Student: The target is an acyl carrier protein from Streptomyces.

Target sequence: MSGENYRRFEEIVTANCPMAEAGKPLSPDVDLVELGMDSLQIVSTMLQLEEAFEVTLPEEHMTLETFTTPGHLWAFVELALGERSGGQLRT

Starting binder: PPSIIEAMIEYLERMAEELSERNSDFAEAAERLLETFIRRLRRAGGDEEAIAKEIRRFQKRFEFLKEFYKALEAQ

All structures and mutation effects here are computed predictions, not measurements.

The first trial is E to I at position 67, where the binder's E67 grazes the target's L64. Is it true that this would leave binding unaffected?

Tutor: Yes, essentially unaffected in the prediction, so the parent sequence, our best so far, stays. I67 sits more snugly against the target's L64, but that contact apparently adds little.

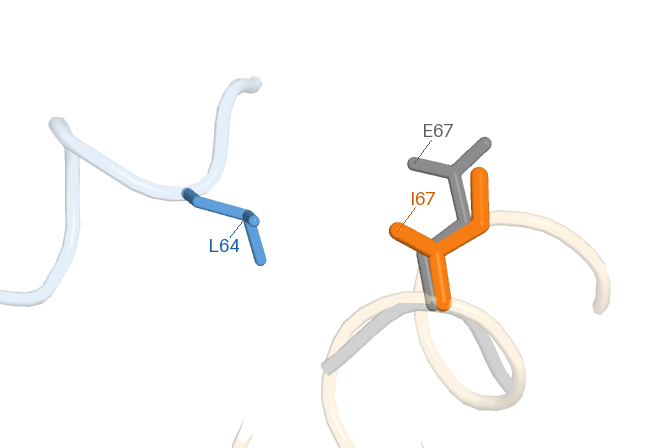
E to I at position 67 beside the target's L64, with the old side chain gray, the new one orange and target residues blue. The close-ups each come from a single predicted structure, whose polar contacts are dashed; the text counts only contacts that most of the models share.

Student: Next come L to Y at position 33, L to I at 72 and Q to V at 75. On the target, these residues meet V43, V33 with D38, and just the edge of V33, respectively. How would this binder fare against the parent sequence?

Tutor: Likely far worse, with no reliable placement on the target. Tyrosine may be too bulky at 33, but the mutations aren't tested separately.

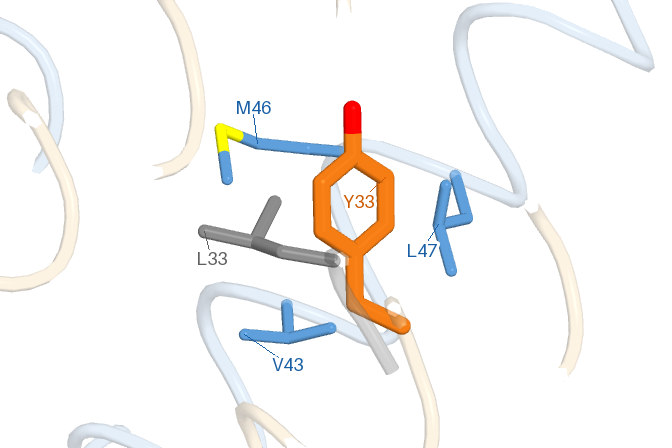
L to Y at position 33, with the target's V43, M46 and L47.

Student: Take L to D at position 33, R to Y at 40 and E to A at 67. Besides the contacts at 33 and 67, this touches R40's salt bridge with the target's E50. Upgrade or downgrade?

Tutor: A large predicted downgrade, with no dependable complex. Putting a charge beside the target's greasy V43 and removing the salt bridge could both hurt.

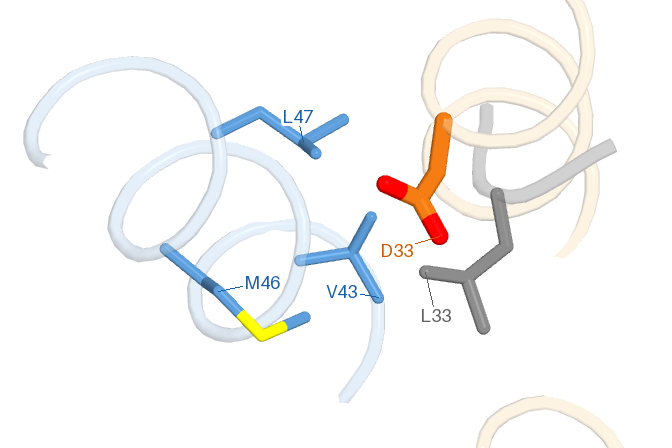
L to D at position 33, overlaid on the earlier design's pose, with the target's V43, M46 and L47.

Student: The binder's E28 rests against the target's L40. Would E to D at position 28 leave binding unaffected?

Tutor: Essentially yes, by prediction, and the parent sequence stands. The shorter D28 hardly reaches L40, suggesting that this contact matters little.

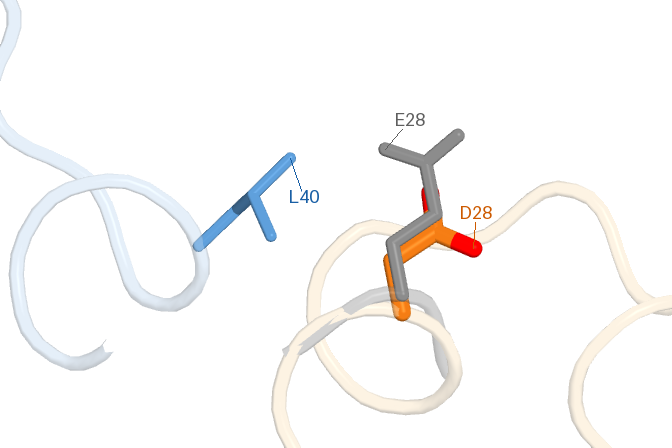
E to D at position 28, with the target's L40.

Student: Suppose the binder carries E to K at position 28 and A to F at 29, where alanine lies against the target's S39 and V43. How would it fare?

Tutor: Likely far worse, and its position becomes uncertain. A ring may not fit where a methyl group sits, though this pair alone can't assign blame.

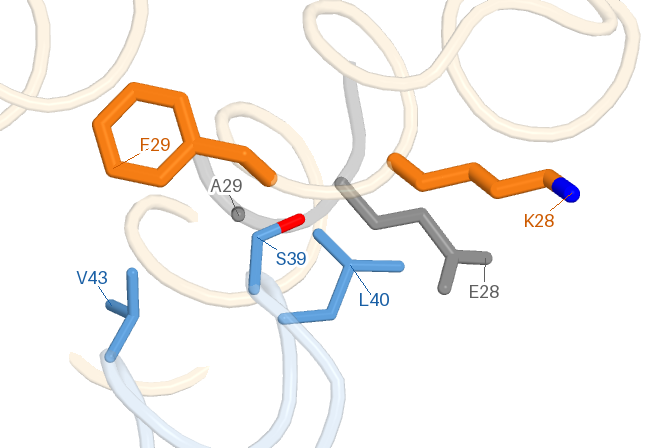
A to F at position 29 and E to K at 28, with the target's S39, L40 and V43.

Student: What about R to Y at position 32 with F to P at 64? R32 leans on the target's L40, while F64 nestles among its M62, T63, L64 and F67. Upgrade or downgrade?

Tutor: A predicted downgrade, without a trustworthy binding arrangement. I suspect proline, which removes a well-surrounded ring and tends to break helices, but tyrosine may contribute.

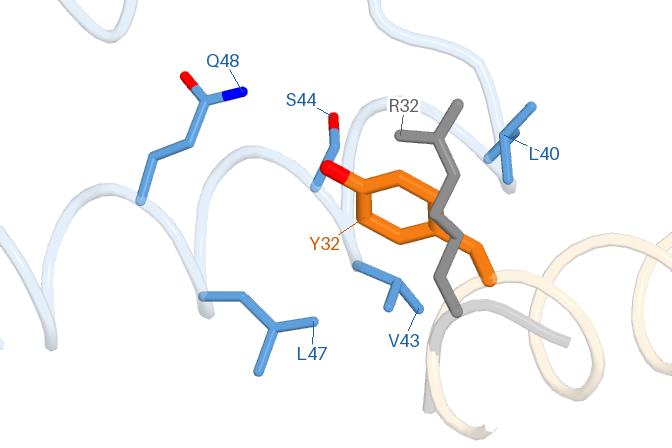
R to Y at position 32, with the target's L40, V43, S44 and L47.

Student: Now R to G at position 57, L to Y at 65 and E to V at 67. R57 touches the target's T56 and pairs with its E59, L65 covers its S39 and V43, and E67 skims its L64. Is binding unaffected?

Tutor: No, it is expected to drop sharply, and no convincing complex forms. Glycine gives up a salt bridge and may loosen the helix, while tyrosine could crowd the target's surface.

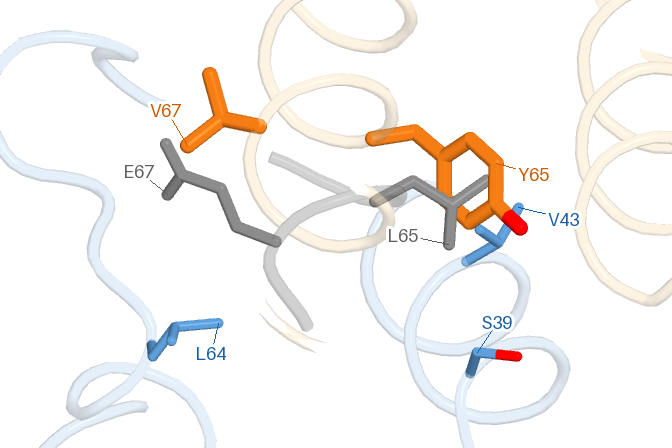
L to Y at position 65 and E to V at 67, with the target's S39, V43 and L64.

Student: How would the binder fare with R to P at position 40, F to E at 64 and A to V at 71? These replace the partner of the target's E50, the ring beside its F67, and an alanine just brushing its L64.

Tutor: Likely far worse, with no settled placement. Proline within a helix and a charge in a hydrophobic patch are both plausible causes.

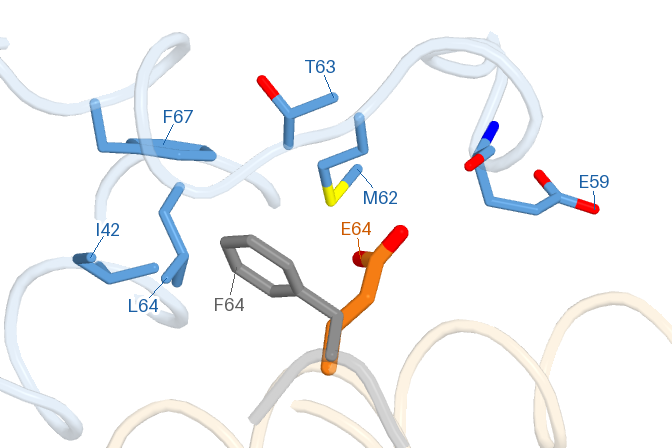
F to E at position 64, overlaid on the earlier design's pose, with the target's I42, M62, L64 and F67.

Student: Consider R to Y at position 40 and L to Q at 65, the residues facing the target's E50 and its S39 and V43. Upgrade or downgrade?

Tutor: A steep predicted downgrade, again without a credible complex. Losing the charge pair, putting a polar group against V43, or both may explain it.

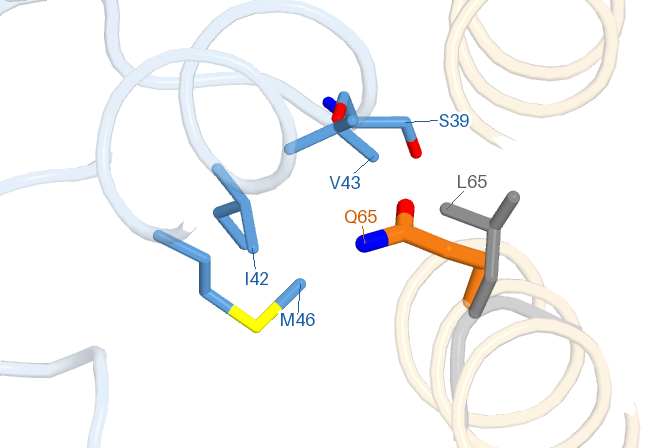
L to Q at position 65, with the target's S39, I42, V43 and M46.

Student: Is it true that E to S at position 28, beside the target's L40, would leave binding unaffected?

Tutor: Yes, it is predicted to be about the same, so we keep the parent sequence. S28 still meets L40, although the binder's A29 loses the target's V43. Position 28 seems not to need a negative charge.

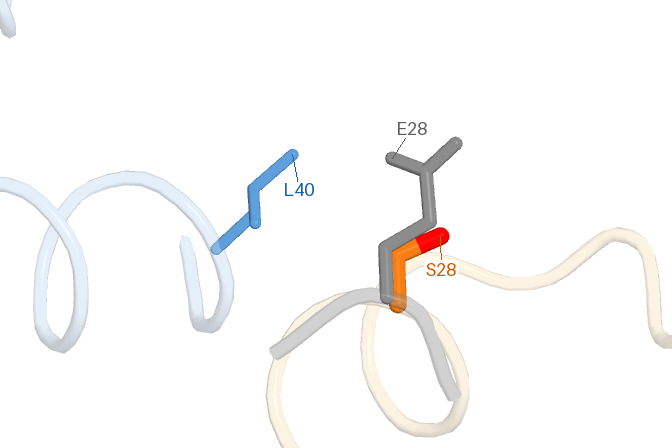
E to S at position 28, with the target's L40.

Student: Then T to R at position 36, R to D at 61 and E to I at 67, by the target's L64. T36 touches the target's L47. R61 lies along its M46, pairs with E50 and hydrogen-bonds to the L57 backbone. How would this fare?

Tutor: Likely far worse, with the docking unresolved. I67 is neutral alone, which points toward an acid near the target's E50 or a bulky arginine against its L47.

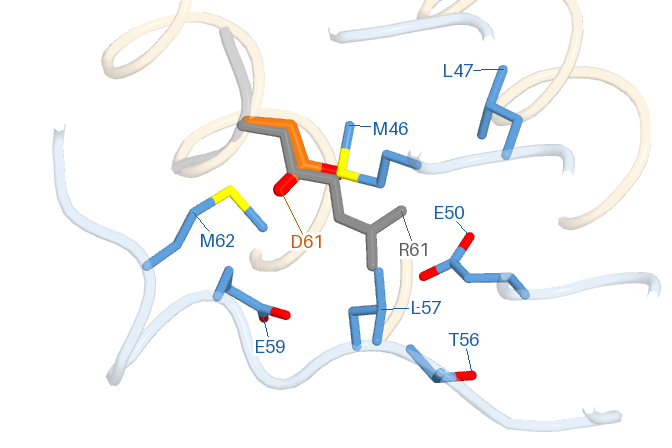
R to D at position 61, overlaid on the earlier design's pose, with the target's M46, E50, E59 and M62.

Student: Next are E to V at position 28, R to E at 61 and F to W at 68. The first two meet the target's L40 and its M46 and E50; F68 fits among its D38, S39, I42 and L64. Upgrade or downgrade?

Tutor: A large predicted downgrade, with no reliable fit. The target's nearby acids may repel E61, and tryptophan may overfill the space at 68.

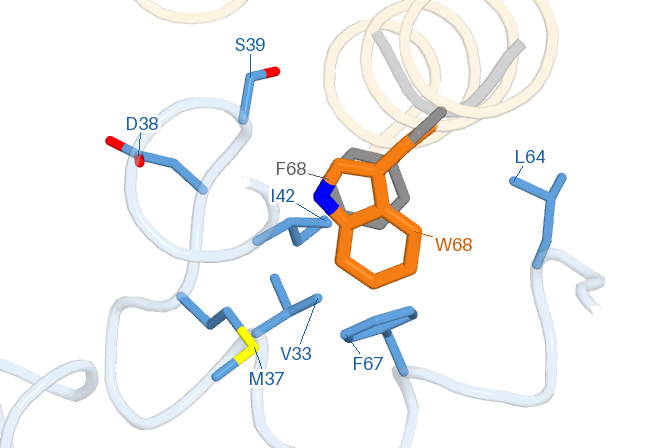
F to W at position 68, with the target's D38, S39, I42 and L64.

Student: The binder's D25 sits against the target's D38, another negative charge. Would D to S at position 25 leave binding unaffected?

Tutor: No, predicted binding rises, and this becomes the parent sequence. S25 hydrogen-bonds to the target's D38 and to the backbone of its L40. A small hydroxyl probably helps by replacing repulsion with favorable polar contacts.

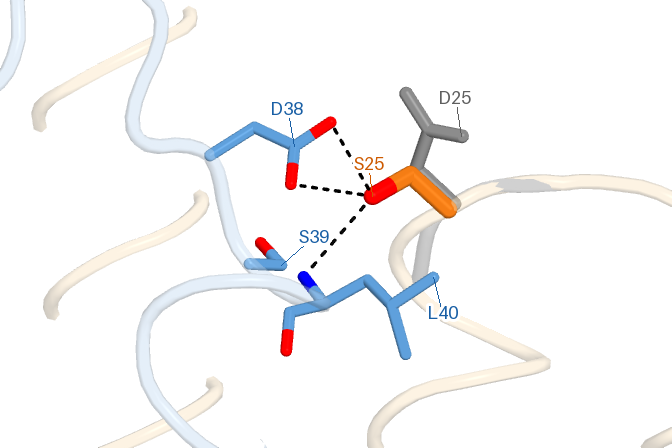
D to S at position 25, with the target's D38, S39 and L40.

Student: Suppose we add E to K at position 28, T to A at 36 and R to I at 61. The old residues contact the target's L40, its L47, and its M46, E50 and L57, respectively. How would that fare?

Tutor: Likely better, and all are carried forward. K28 and A36 keep those partners, while I61 lies against the target's M46, E59 and M62. The binder's R57 picks up the salt bridge to E50, and its R40 gains a hydrogen bond to T56. Its A29 gains the target's L40, though A29 and L33 slip away from V43. Isoleucine may suit the methionines while R57 covers the charge, but no single mutation can take the credit.

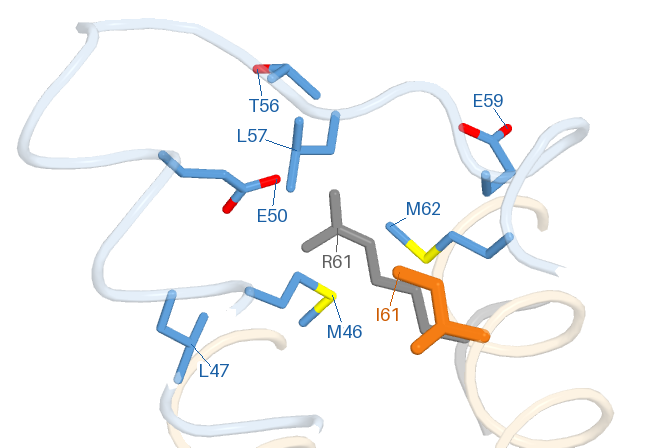
R to I at position 61, with the target's M46, E50, E59 and M62.

Student: Now R to K at position 32 and A to Y at 71, which currently touch the target's L40 and L64. Upgrade or downgrade?

Tutor: A predicted upgrade, and both join the parent sequence. K32 shifts onto the target's V43, S44 and L47, and Y71 rests on its L64. Lysine's carbon chain and tyrosine's ring may each cover more hydrophobic surface; their shares are unknown.

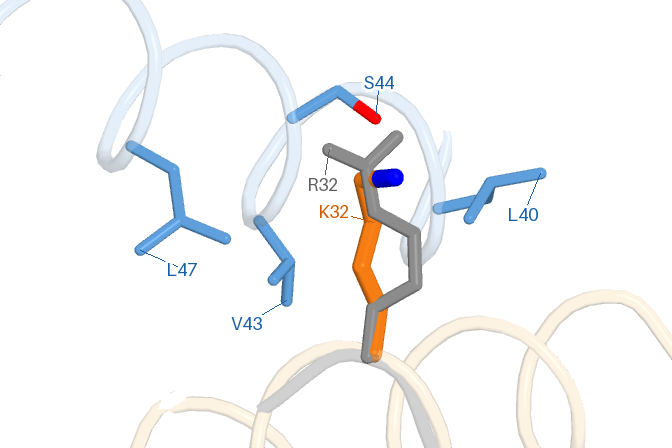
R to K at position 32, with the target's L40, V43, S44 and L47.

Student: The binder's A29 now meets the target's S39 and L40. Would A to F at position 29 alone leave binding unaffected?

Tutor: No, predicted binding collapses, leaving no believable complex. The helix probably runs too close to the target for a ring. That could also explain the earlier pairing with K28, a residue the parent sequence now carries.

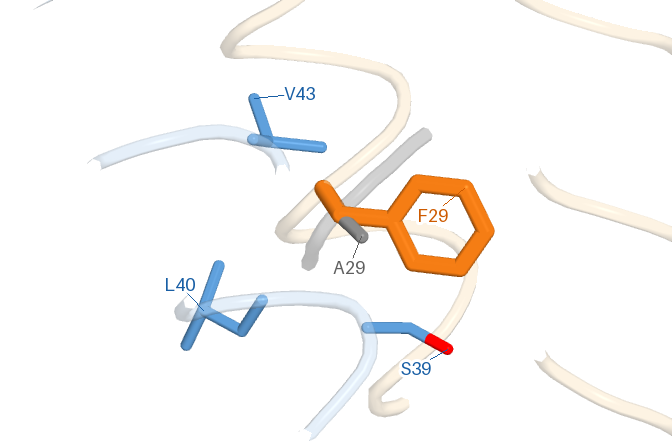
A to F at position 29, with the target's S39, L40 and V43.

Student: L33 now only skims the target's V43 and M46. How would the binder fare with L to V at position 33?

Tutor: Likely far worse. Valine does contact the target's V43, but the binder's K32 loses L47 and its I61 loses E59. These small shifts hardly explain such a drop. Leucine may support the binder's own helices, which would also fit the tyrosine and aspartate trials.

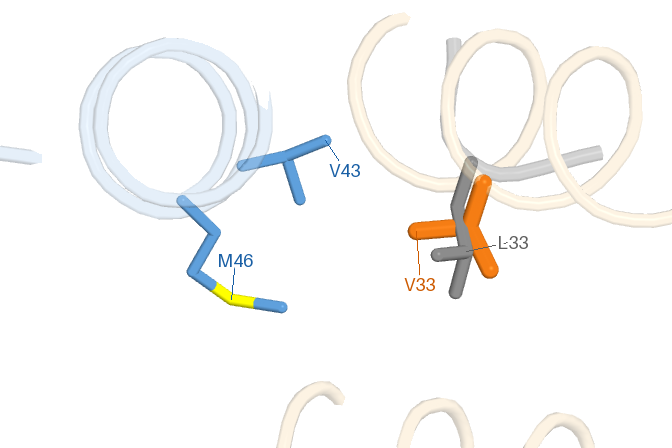
L to V at position 33, with the target's V43 and M46.

Student: R57 pairs with the target's E50 and E59, touches T56 and hydrogen-bonds to the L57 backbone. Is R to K at position 57 an upgrade or a downgrade?

Tutor: A large predicted downgrade. K57 keeps the E50 salt bridge and still touches T56 and E59, but loses the E59 charge pair and the backbone bond. The binder's R40, I61 and E67 also lose contacts. Arginine's broad tip probably links partners that lysine cannot reach together.

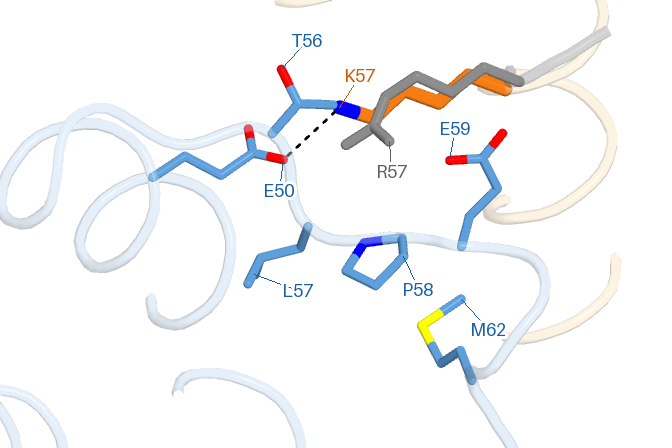
R to K at position 57, with the target's E50, T56, L57 and E59.

Student: Which design is best overall?

Tutor: The one carrying S25, K28, K32, A36, I61 and Y71. It is predicted to bind far better than the starting binder, with a confidently modelled interface.

Its sequence is: PPSIIEAMIEYLERMAEELSERNSSFAKAAEKLLEAFIRRLRRAGGDEEAIAKEIRRFQKIFEFLKEFYKYLEAQ

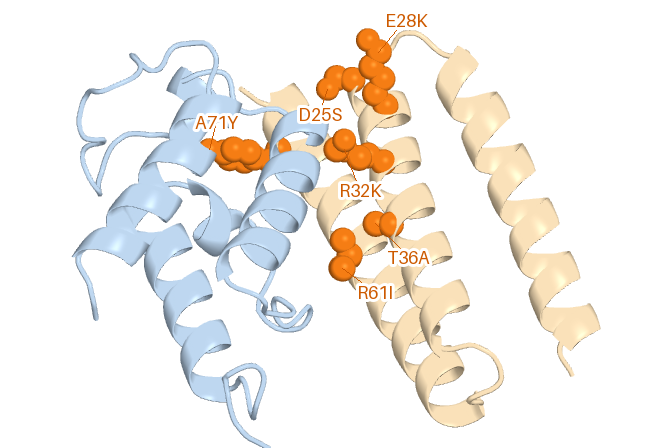
The final complex, with the target pale blue, the binder pale orange and side chains that differ from the start as orange spheres.

Student: What does this target want from a binder?

Tutor: The predictions favor a hydrophobic center with matched polar edges. The binder's I61, F64, L65 and F68 cover the target's I42, V43, M46, M62, L64 and F67, with Y71 and L72 extending the patch, though most evidence here comes from combined mutations. Arginines at 40 and especially 57 suit the target's acidic region around E50 and E59, and a small hydrogen-bond donor at 25 suits its D38.

They also favor alanine at 29 and leucine at 33. K32 and A36 fit along the target's L47, while 28 and 67 appear more forgiving. They disfavor an acid at 25, a ring at 29, valine at 33 and lysine at 57 and, less certainly, acids at 61 or 64, polar or bulkier residues at 65, tryptophan at 68 and prolines in the contacting helices.